# Changing a minibinder against molybdopterin synthase

The target is the molybdopterin synthase catalytic subunit from Aphidomorpha.

Target sequence: MIDLKIENSELDVCSAIKAVNTPQCGAISIFIGITRENFNGNKIKTLFYEAYESMALNEMESITILVRQKWPEVVNIAIHHRIGEVKVGEPGVVIAASSPHRKHAQEAVSFILDRLKTTVPIFKKELFEDGSGEWKANVECSWKNNNKLNC

Starting binder: MSKEEFLRRSEEALLAIYRGEKGVKFSTDKVNVFAFPLERNGKRYAVLLIKGKDGELELKLEIEITNDLEEYKKGVEIILKILRDNFDKIMPQ

Backbone model:
Amino acid sequence: MIDLKIENSELDVCSAIKAVNTPQCGAISIFIGITRENFNGNKIKTLFYEAYESMALNEMESITILVRQKWPEVVNIAIHHRIGEVKVGEPGVVIAASSPHRKHAQEAVSFILDRLKTTVPIFKKELFEDGSGEWKANVECSWKNNNKLNC
Amino acid sequence: MSKEEFLRRSEEALLAIYRGEKGVKFSTDKVNVFAFPLERNGKRYAVLLIKGKDGELELKLEIEITNDLEEYKKGVEIILKILRDNFDKIMPQ
């Protein structure tokens, strides 16, 4: 069973666990991505996620196909991603996988997380907004380690 | 991929979205690139989204889609300038 969701409302962590639970499996591995207050002395940040949903769901499905190829024993997978405003402390993403053996479920969830970040068109929005009259390229970027663009 | 090929493919992707294609993806050894339409508040946008394969980079560039192709192309040129000026950061050696 594959349970892929992009939700504009608060994620239900228990529903992801329930979706992957099965008597055939001795383990469920779960990752919960929590929006934390961040960073560098800054206290509170509103995160806003956008997605091109049809493409994002297709890419999530592709990830699950790779998981099944790499870990044939993984039985059920859930990938739930939130869009819209995500407050500090709220889940932004829930990833769950079930397997007879815990190592495979753990490895699968880690793989899903890494691929989700790089191959799925879901992105954080920072407001560099400007309605100054000309059509404009809006630029949003993030780098770990404080890299900067020449704009 | 060379700088000029990267710019050319990015331009083609943005023009494809203007023409009504639903989504375009291409990849290099360093990044995944997505182009797609997005609607907000009754306005339409072409989005170019670049995600680094090392998980460090996420760059989003947008142009409003209107009925004026020449104005859209001016936006494409601004995006291409940003990509050109930052190519070594987007595609590190």
């Amino acid at each position: 069973m594959i349970d892929l969701k992009i939700e504009n409302s608060e994620l239900d962590v228990c529903s992801a666990i329930k979706a992957v639970n099965t008597p055939q499996c001795g383990a469920i591995s779960i990752f919960i991505g929590i929006t934390r207050e961040n960073f560098n002395g800054n206290k509170i940040k509103t995160l806003f996620y956008e997605a091109y949903e049809s493409m994002a769901l297709n890419e999530m499905e592709s990830i699950t196909i790779l998981v099944r190829q790499k870990w044939p024993e993984v039985v059920n997978i859930a990938i739930h991603h939130r869009i819209g405003e995500v407050k500090v402390g709220e889940p932004g993403v829930v990833i769950a996988a079930s397997s007879p053996h815990r190592k495979h479920a753990q490895e699968a969830v880690s793989f899903i997380l890494d691929r989700l970040k790089t191959t799925v068109p879901i992105f954080k929005k920072e407001l560099f907004e400007d309605g100054s009259g000309e059509w404009k390229a809006n630029v949003e970027c993030s780098w770990k380690n404080n890299n900067k663009l020449n704009c | 991929m060379s700088k000029e090929e990267f710019l050319r493919r990015s331009e083609e992707a943005l023009l494809a979205i203007y023409r009504g294609e639903k989504g375009v993806k291409f990849s290099t050894d360093k990044v995944n690139v997505f182009a797609f339409p997005l609607e907000r508040n009754g306005k339409r946008y072409a989005v170019l989204l670049i995600k680094g394969k090392d998980g460090e980079l996420e760059l989003k560039l947008e142009i409003e889609i209107t009925n004026d192709l020449e104005e859209y192309k001016k936006g494409v040129e601004i995006i291409l300038k940003i990509l050109r000026d930052n190519f070594d950061k987007i595609m590190p050696q």

All structures and outcomes here come from a prediction model rather than from measurement, so real binding may differ.

## The central strands and second helix

What does Phe34Val + Lys51His do to the starting binder, which serves as the reference?

It is predicted to weaken binding greatly. In the reference, second-strand Phe34 rests against target Met55, Thr119 and Pro121, while third-strand Lys51 lies along target Thr118 and hydrogen-bonds to the backbone of Lys117, Val120 and Ile122. The variant cannot be placed reliably. Both replacements are shorter and may fall short of these partners.

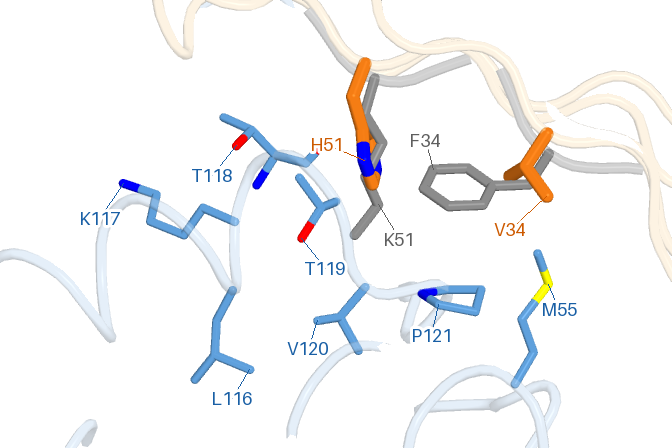
Lys51His + Phe34Val near target Met55 and Leu116 to Pro121, with old side chains gray, new ones orange and target residues blue. In every panel, a dashed line is a polar contact in that particular model; the discussion ignores those that don't recur across predictions.

How does Lys51Arg + Leu57Val fare?

This variant comes out far behind in the prediction, again without a dependable pose. Arginine keeps the charge, but its broad, flat tip may fit the target's backbone oxygens less well than lysine's compact amine. Shortening fourth-strand Leu57, which lies against target Trp143, could also contribute.

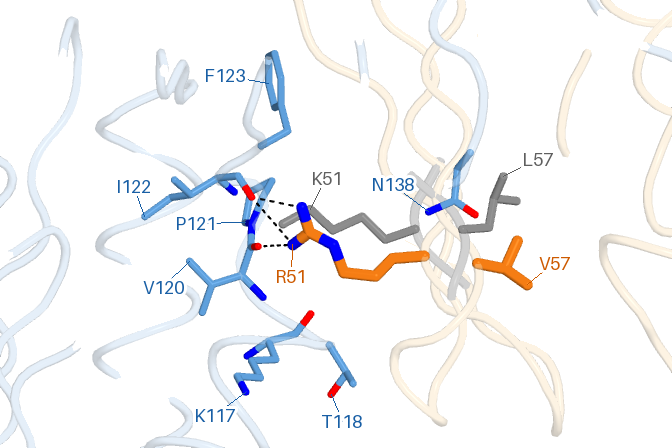
Lys51Arg + Leu57Val near target Lys117, Thr118, Val120 to Phe123 and Asn138.

What follows from Ile78Glu, in the binder's second helix?

It comes out ahead in the prediction and becomes the reference. Neither side chain touches the target consistently, so contacts do not explain the gain. Glutamate may simply suit this helical position better.

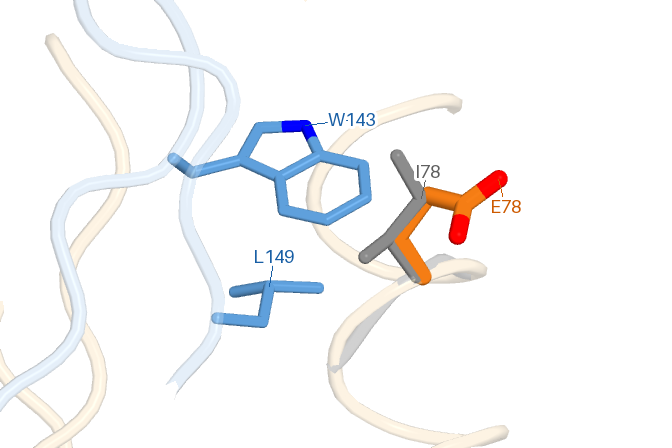
Ile78Glu with target Trp143 and Leu149, the old binder laid onto the new pose.

Where does Lys51Arg + Ile82Met land?

The prediction puts it far behind. Arg51 hydrogen-bonds to the backbone of target Val120 and Ile122 but only rests against Lys117, losing the bond lysine makes there. Met82, in the second helix, reaches target Val139 and Leu149 where isoleucine has no lasting contact, while binder Leu49 and Glu58 lose their packing on target Phe123. Arginine's poor showing with different partners casts suspicion on it, though neither variant isolates it.

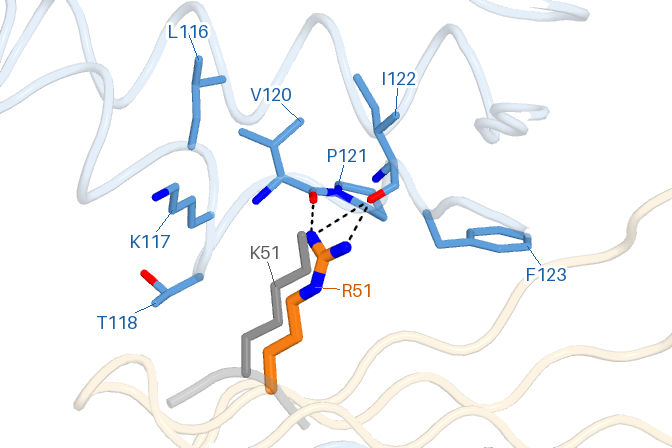
Lys51Arg beside target Leu116 to Thr118 and Val120 to Phe123.

What is the effect of Phe34Trp + Gly75Glu?

The pair is predicted to strengthen binding, and both changes join the reference. Trp34 keeps phenylalanine's contacts, extends to target Val120 and hydrogen-bonds to target Glu59, as its larger ring and NH group allow. Binder Phe36 shifts from target Phe123 toward Met55. Position 75 makes no regular target contact before or after, but replacing glycine may steady the second helix, so the credit cannot be divided.

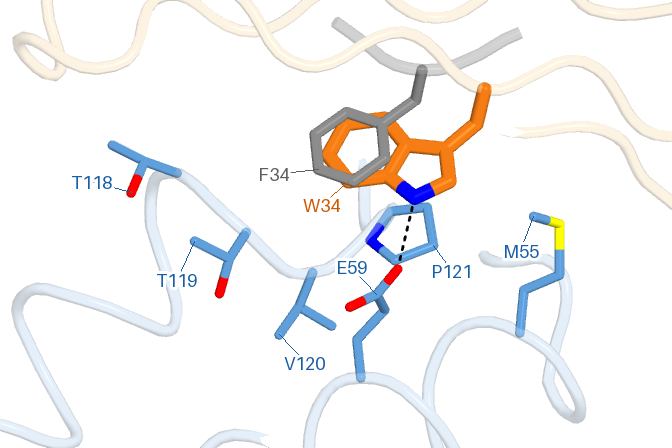
Phe34Trp among target Met55, Glu59 and Thr118 to Pro121.

## Around the fourth strand

How does Gly52Met + Glu62Ala compare?

It falls far behind in the prediction. Third-strand position 52 only grazes the target with either residue. Fourth-strand Ala62 removes a negative charge near target Glu50, keeps the backbone hydrogen bond with target Asn138 and meets Trp135. However, binder Lys60 loses its salt bridge to target Glu50, and binder Arg40 approaches the similarly charged target Lys125. Those shifts, or the loss of glycine's backbone freedom, may outweigh any relief from repulsion.

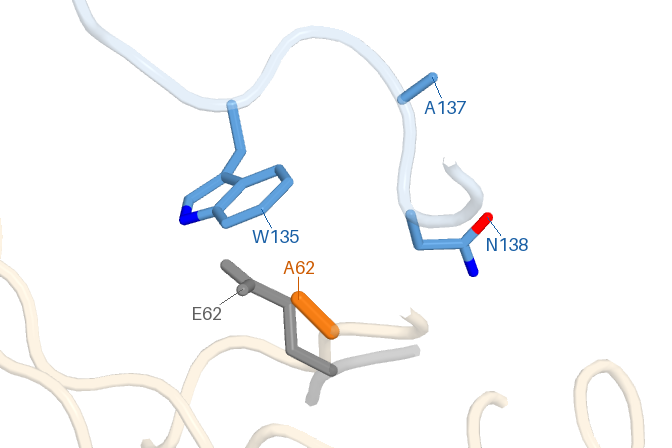
Glu62Ala beside target Trp135, Ala137 and Asn138.

What happens with Lys53Pro, in the loop after the binder's third strand?

Binding is predicted to weaken. Both residues merely brush target Thr118, so contacts offer no explanation. Proline may constrain the loop just beyond binder Lys51.

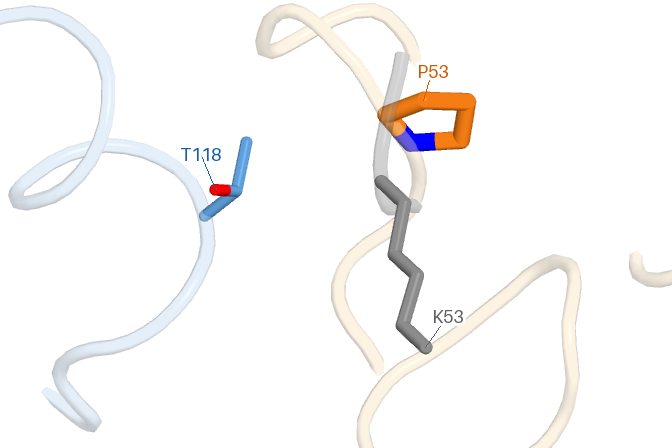
Lys53Pro near target Thr118.

What does Leu61Ile do on the fourth strand?

It comes out behind in the prediction. Isoleucine sits against target Val139 just as leucine does, so any cause is subtler, perhaps its branching next to the backbone.

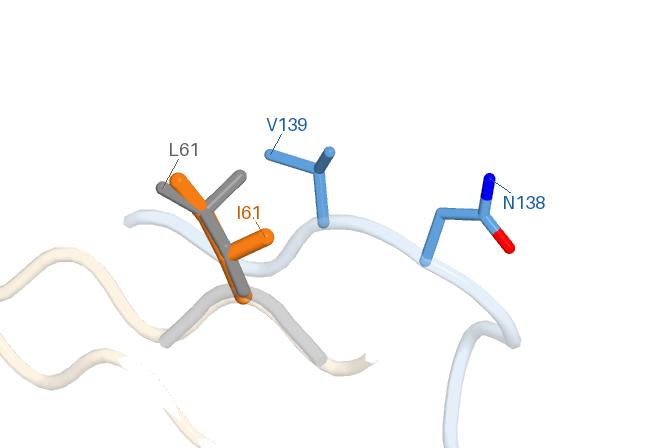
Leu61Ile beside target Asn138 and Val139.

And Leu61Met?

The prediction is about level, and the reference keeps leucine. Methionine also contacts target Val139, and its flexible, unbranched chain can plausibly fill the same space.

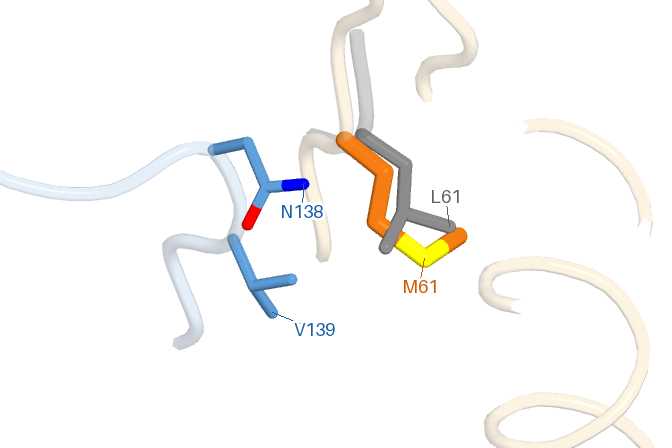
Leu61Met beside target Asn138 and Val139.

## Across the binder's sheet and helix

What comes of Trp34Asp + Asn86Val?

Predicted binding weakens greatly, and no trustworthy pose emerges. Aspartate replaces the ring covering target Met55 and Thr119 to Pro121 with a small charge that could repel target Glu59. In the second helix, Asn86 touches target Leu149 and hydrogen-bonds to the backbone of Asn150, a bond valine's side chain cannot make. Either change could be responsible.

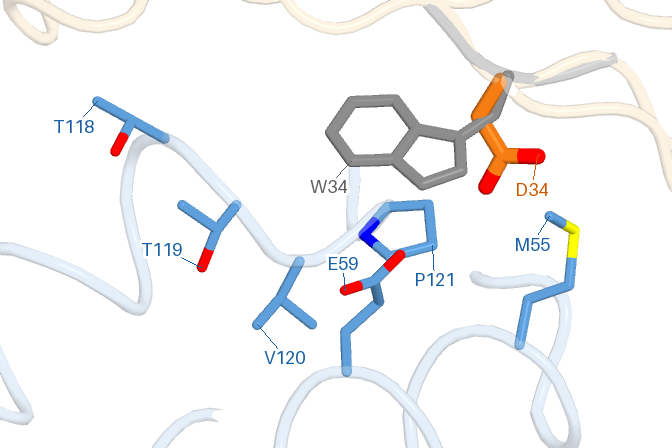
Trp34Asp near target Met55, Glu59 and Thr118 to Pro121, the variant laid onto the earlier design's pose.

How does Leu61Phe fare?

The prediction places it behind the reference. Phenylalanine fails to hold leucine's contact with target Val139. Along the same strand, binder Glu58 loses its packing on target Phe123 and Lys60 its salt bridge to target Glu50, although binder Phe36 regains Phe123. The rigid ring may disturb the strand's fit.

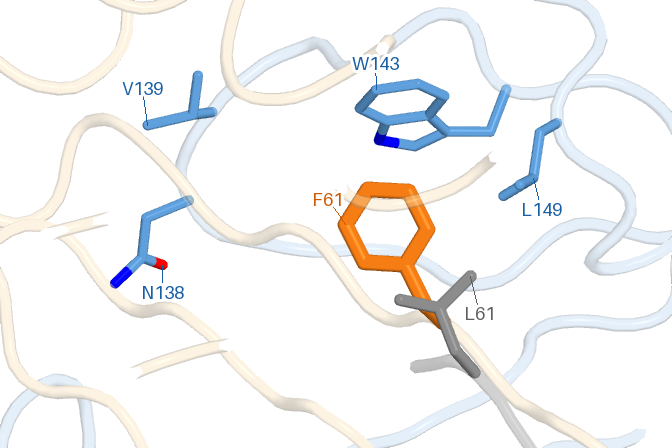
Leu61Phe with target Asn138, Val139, Trp143 and Leu149.

What about Lys51Phe + Leu61Trp?

This pair is predicted to weaken binding severely, leaving its placement uncertain. Phenylalanine's ring cannot supply lysine's hydrogen bonds to the target backbone. Tryptophan also adds bulk beside target Val139, where a smaller ring already fares poorly.

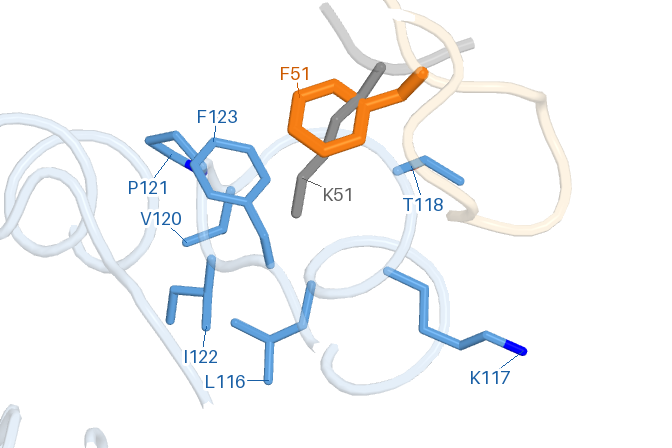
Lys51Phe beside target Leu116 to Thr118 and Val120 to Phe123.

Where does Lys25Arg + Glu58Met leave the design?

It ends up far behind in the prediction. First-strand Arg25 preserves lysine's salt bridge to target Glu59. Fourth-strand Met58 lies against target Trp143, giving up glutamate's contact with Phe123 and its backbone pairing with Ser142. Binder Leu57 now bonds to target Ser142, suggesting that the strands have slipped, and binder Trp34 loses its hydrogen bond to target Glu59. Position 58 is the likelier cause, though it is not tested alone.

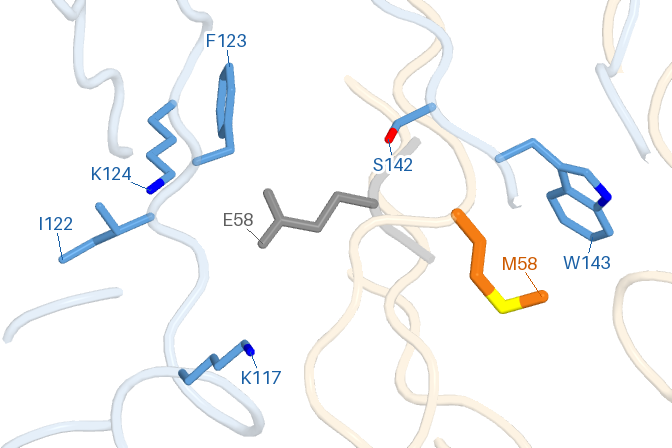
Glu58Met among target Lys117, Ile122 to Lys124, Ser142 and Trp143.

## The surfaces facing target Phe123 and Tyr52

What results from Lys60Pro + Ile82Phe?

The variant comes out ahead in the prediction and becomes the reference. Pro60 retains contact with target Phe123 but gives up lysine's salt bridges to target Glu50 and Glu140. Lacking a backbone NH, it also drops the pairing with Glu140. Phe82 settles against target Leu149, whereas isoleucine only skims Val139, and binder Phe36 and Leu38 gain contact with target Phe123. Better nonpolar packing may outweigh the lost polar bonds, but neither change can take sole credit.

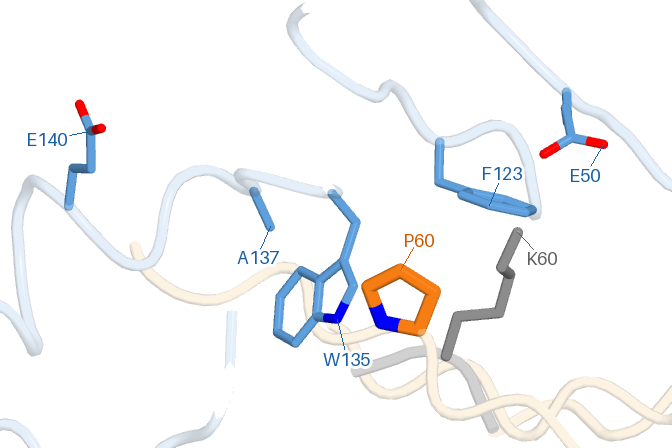
Lys60Pro with target Glu50, Phe123, Trp135, Ala137 and Glu140.

What does Glu62Asp do?

It leaves predicted binding essentially unchanged and is not kept. The shorter aspartate no longer sits close to the negative target Glu50 and only brushes Trp135 and Trp143. That repulsion therefore seems to cost little.

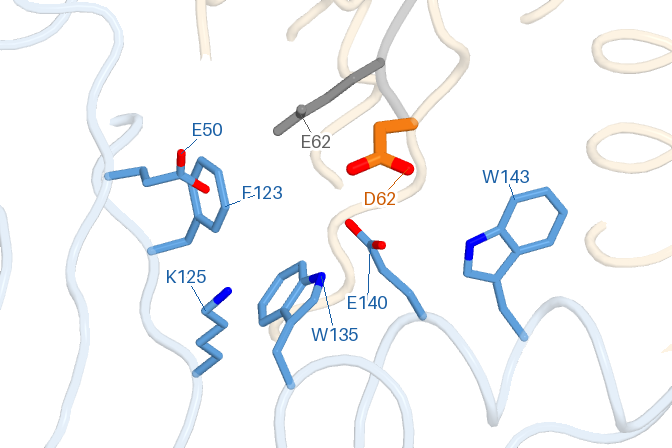
Glu62Asp with target Glu50, Phe123, Lys125, Trp135, Glu140 and Trp143.

How does Gly23Met + Trp34Asn compare?

It is predicted to weaken binding. Met23, in a binder loop, packs against target Tyr52, Met55 and Pro121, a surface glycine hardly reaches. Asn34 hydrogen-bonds to the backbone of target Thr119 but loses tryptophan's broad packing. Methionine may refill part of that space without replacing the ring.

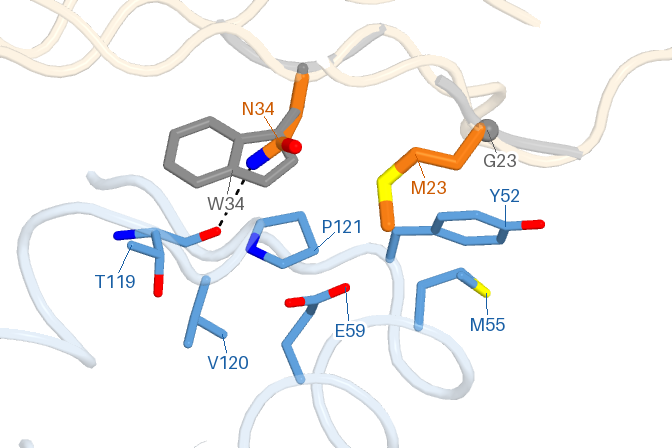
Trp34Asn + Gly23Met near target Tyr52, Met55, Glu59 and Thr119 to Pro121, the old binder laid onto the new pose.

## The whole interface

The best design carries Phe34Trp + Lys60Pro + Gly75Glu + Ile78Glu + Ile82Phe. It comes out far ahead of the start in the prediction, with a confidently modelled interface.

Final binder: MSKEEFLRRSEEALLAIYRGEKGVKFSTDKVNVWAFPLERNGKRYAVLLIKGKDGELELPLEIEITNDLEEYKKEVEEILKFLRDNFDKIMPQ

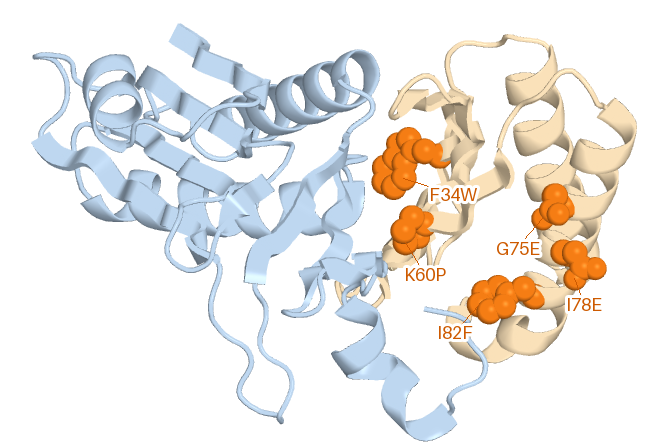
The final complex, with the target pale blue, the binder pale orange and side chains that differ from the start as orange spheres.

The predictions favor a binder that covers target Thr118 to Phe123 with nonpolar side chains while hydrogen-bonding to the backbone there. Binder position 51 appears to need lysine, since every variant replacing it falls far behind, although always with a second change. Position 34 favors a large aromatic residue over target Met55 and Pro121, with tryptophan in the best design.

Binder Phe36, Leu38, Val47, Leu49, Glu58 and Pro60 surround target Phe123, and binder Phe82 and Leu59 meet target Leu149. Binder Lys25 and Arg40 form salt bridges to target Glu59 and Glu50, respectively. Glutamate suits binder position 78 despite making no steady contact, position 61 accepts leucine or methionine, and position 62 accepts glutamate or aspartate.

The predictions argue against proline at binder position 53 and isoleucine or phenylalanine at 61. With less certainty, because the changes come in pairs, they also discourage small side chains at 34 and methionine at 52 or 58.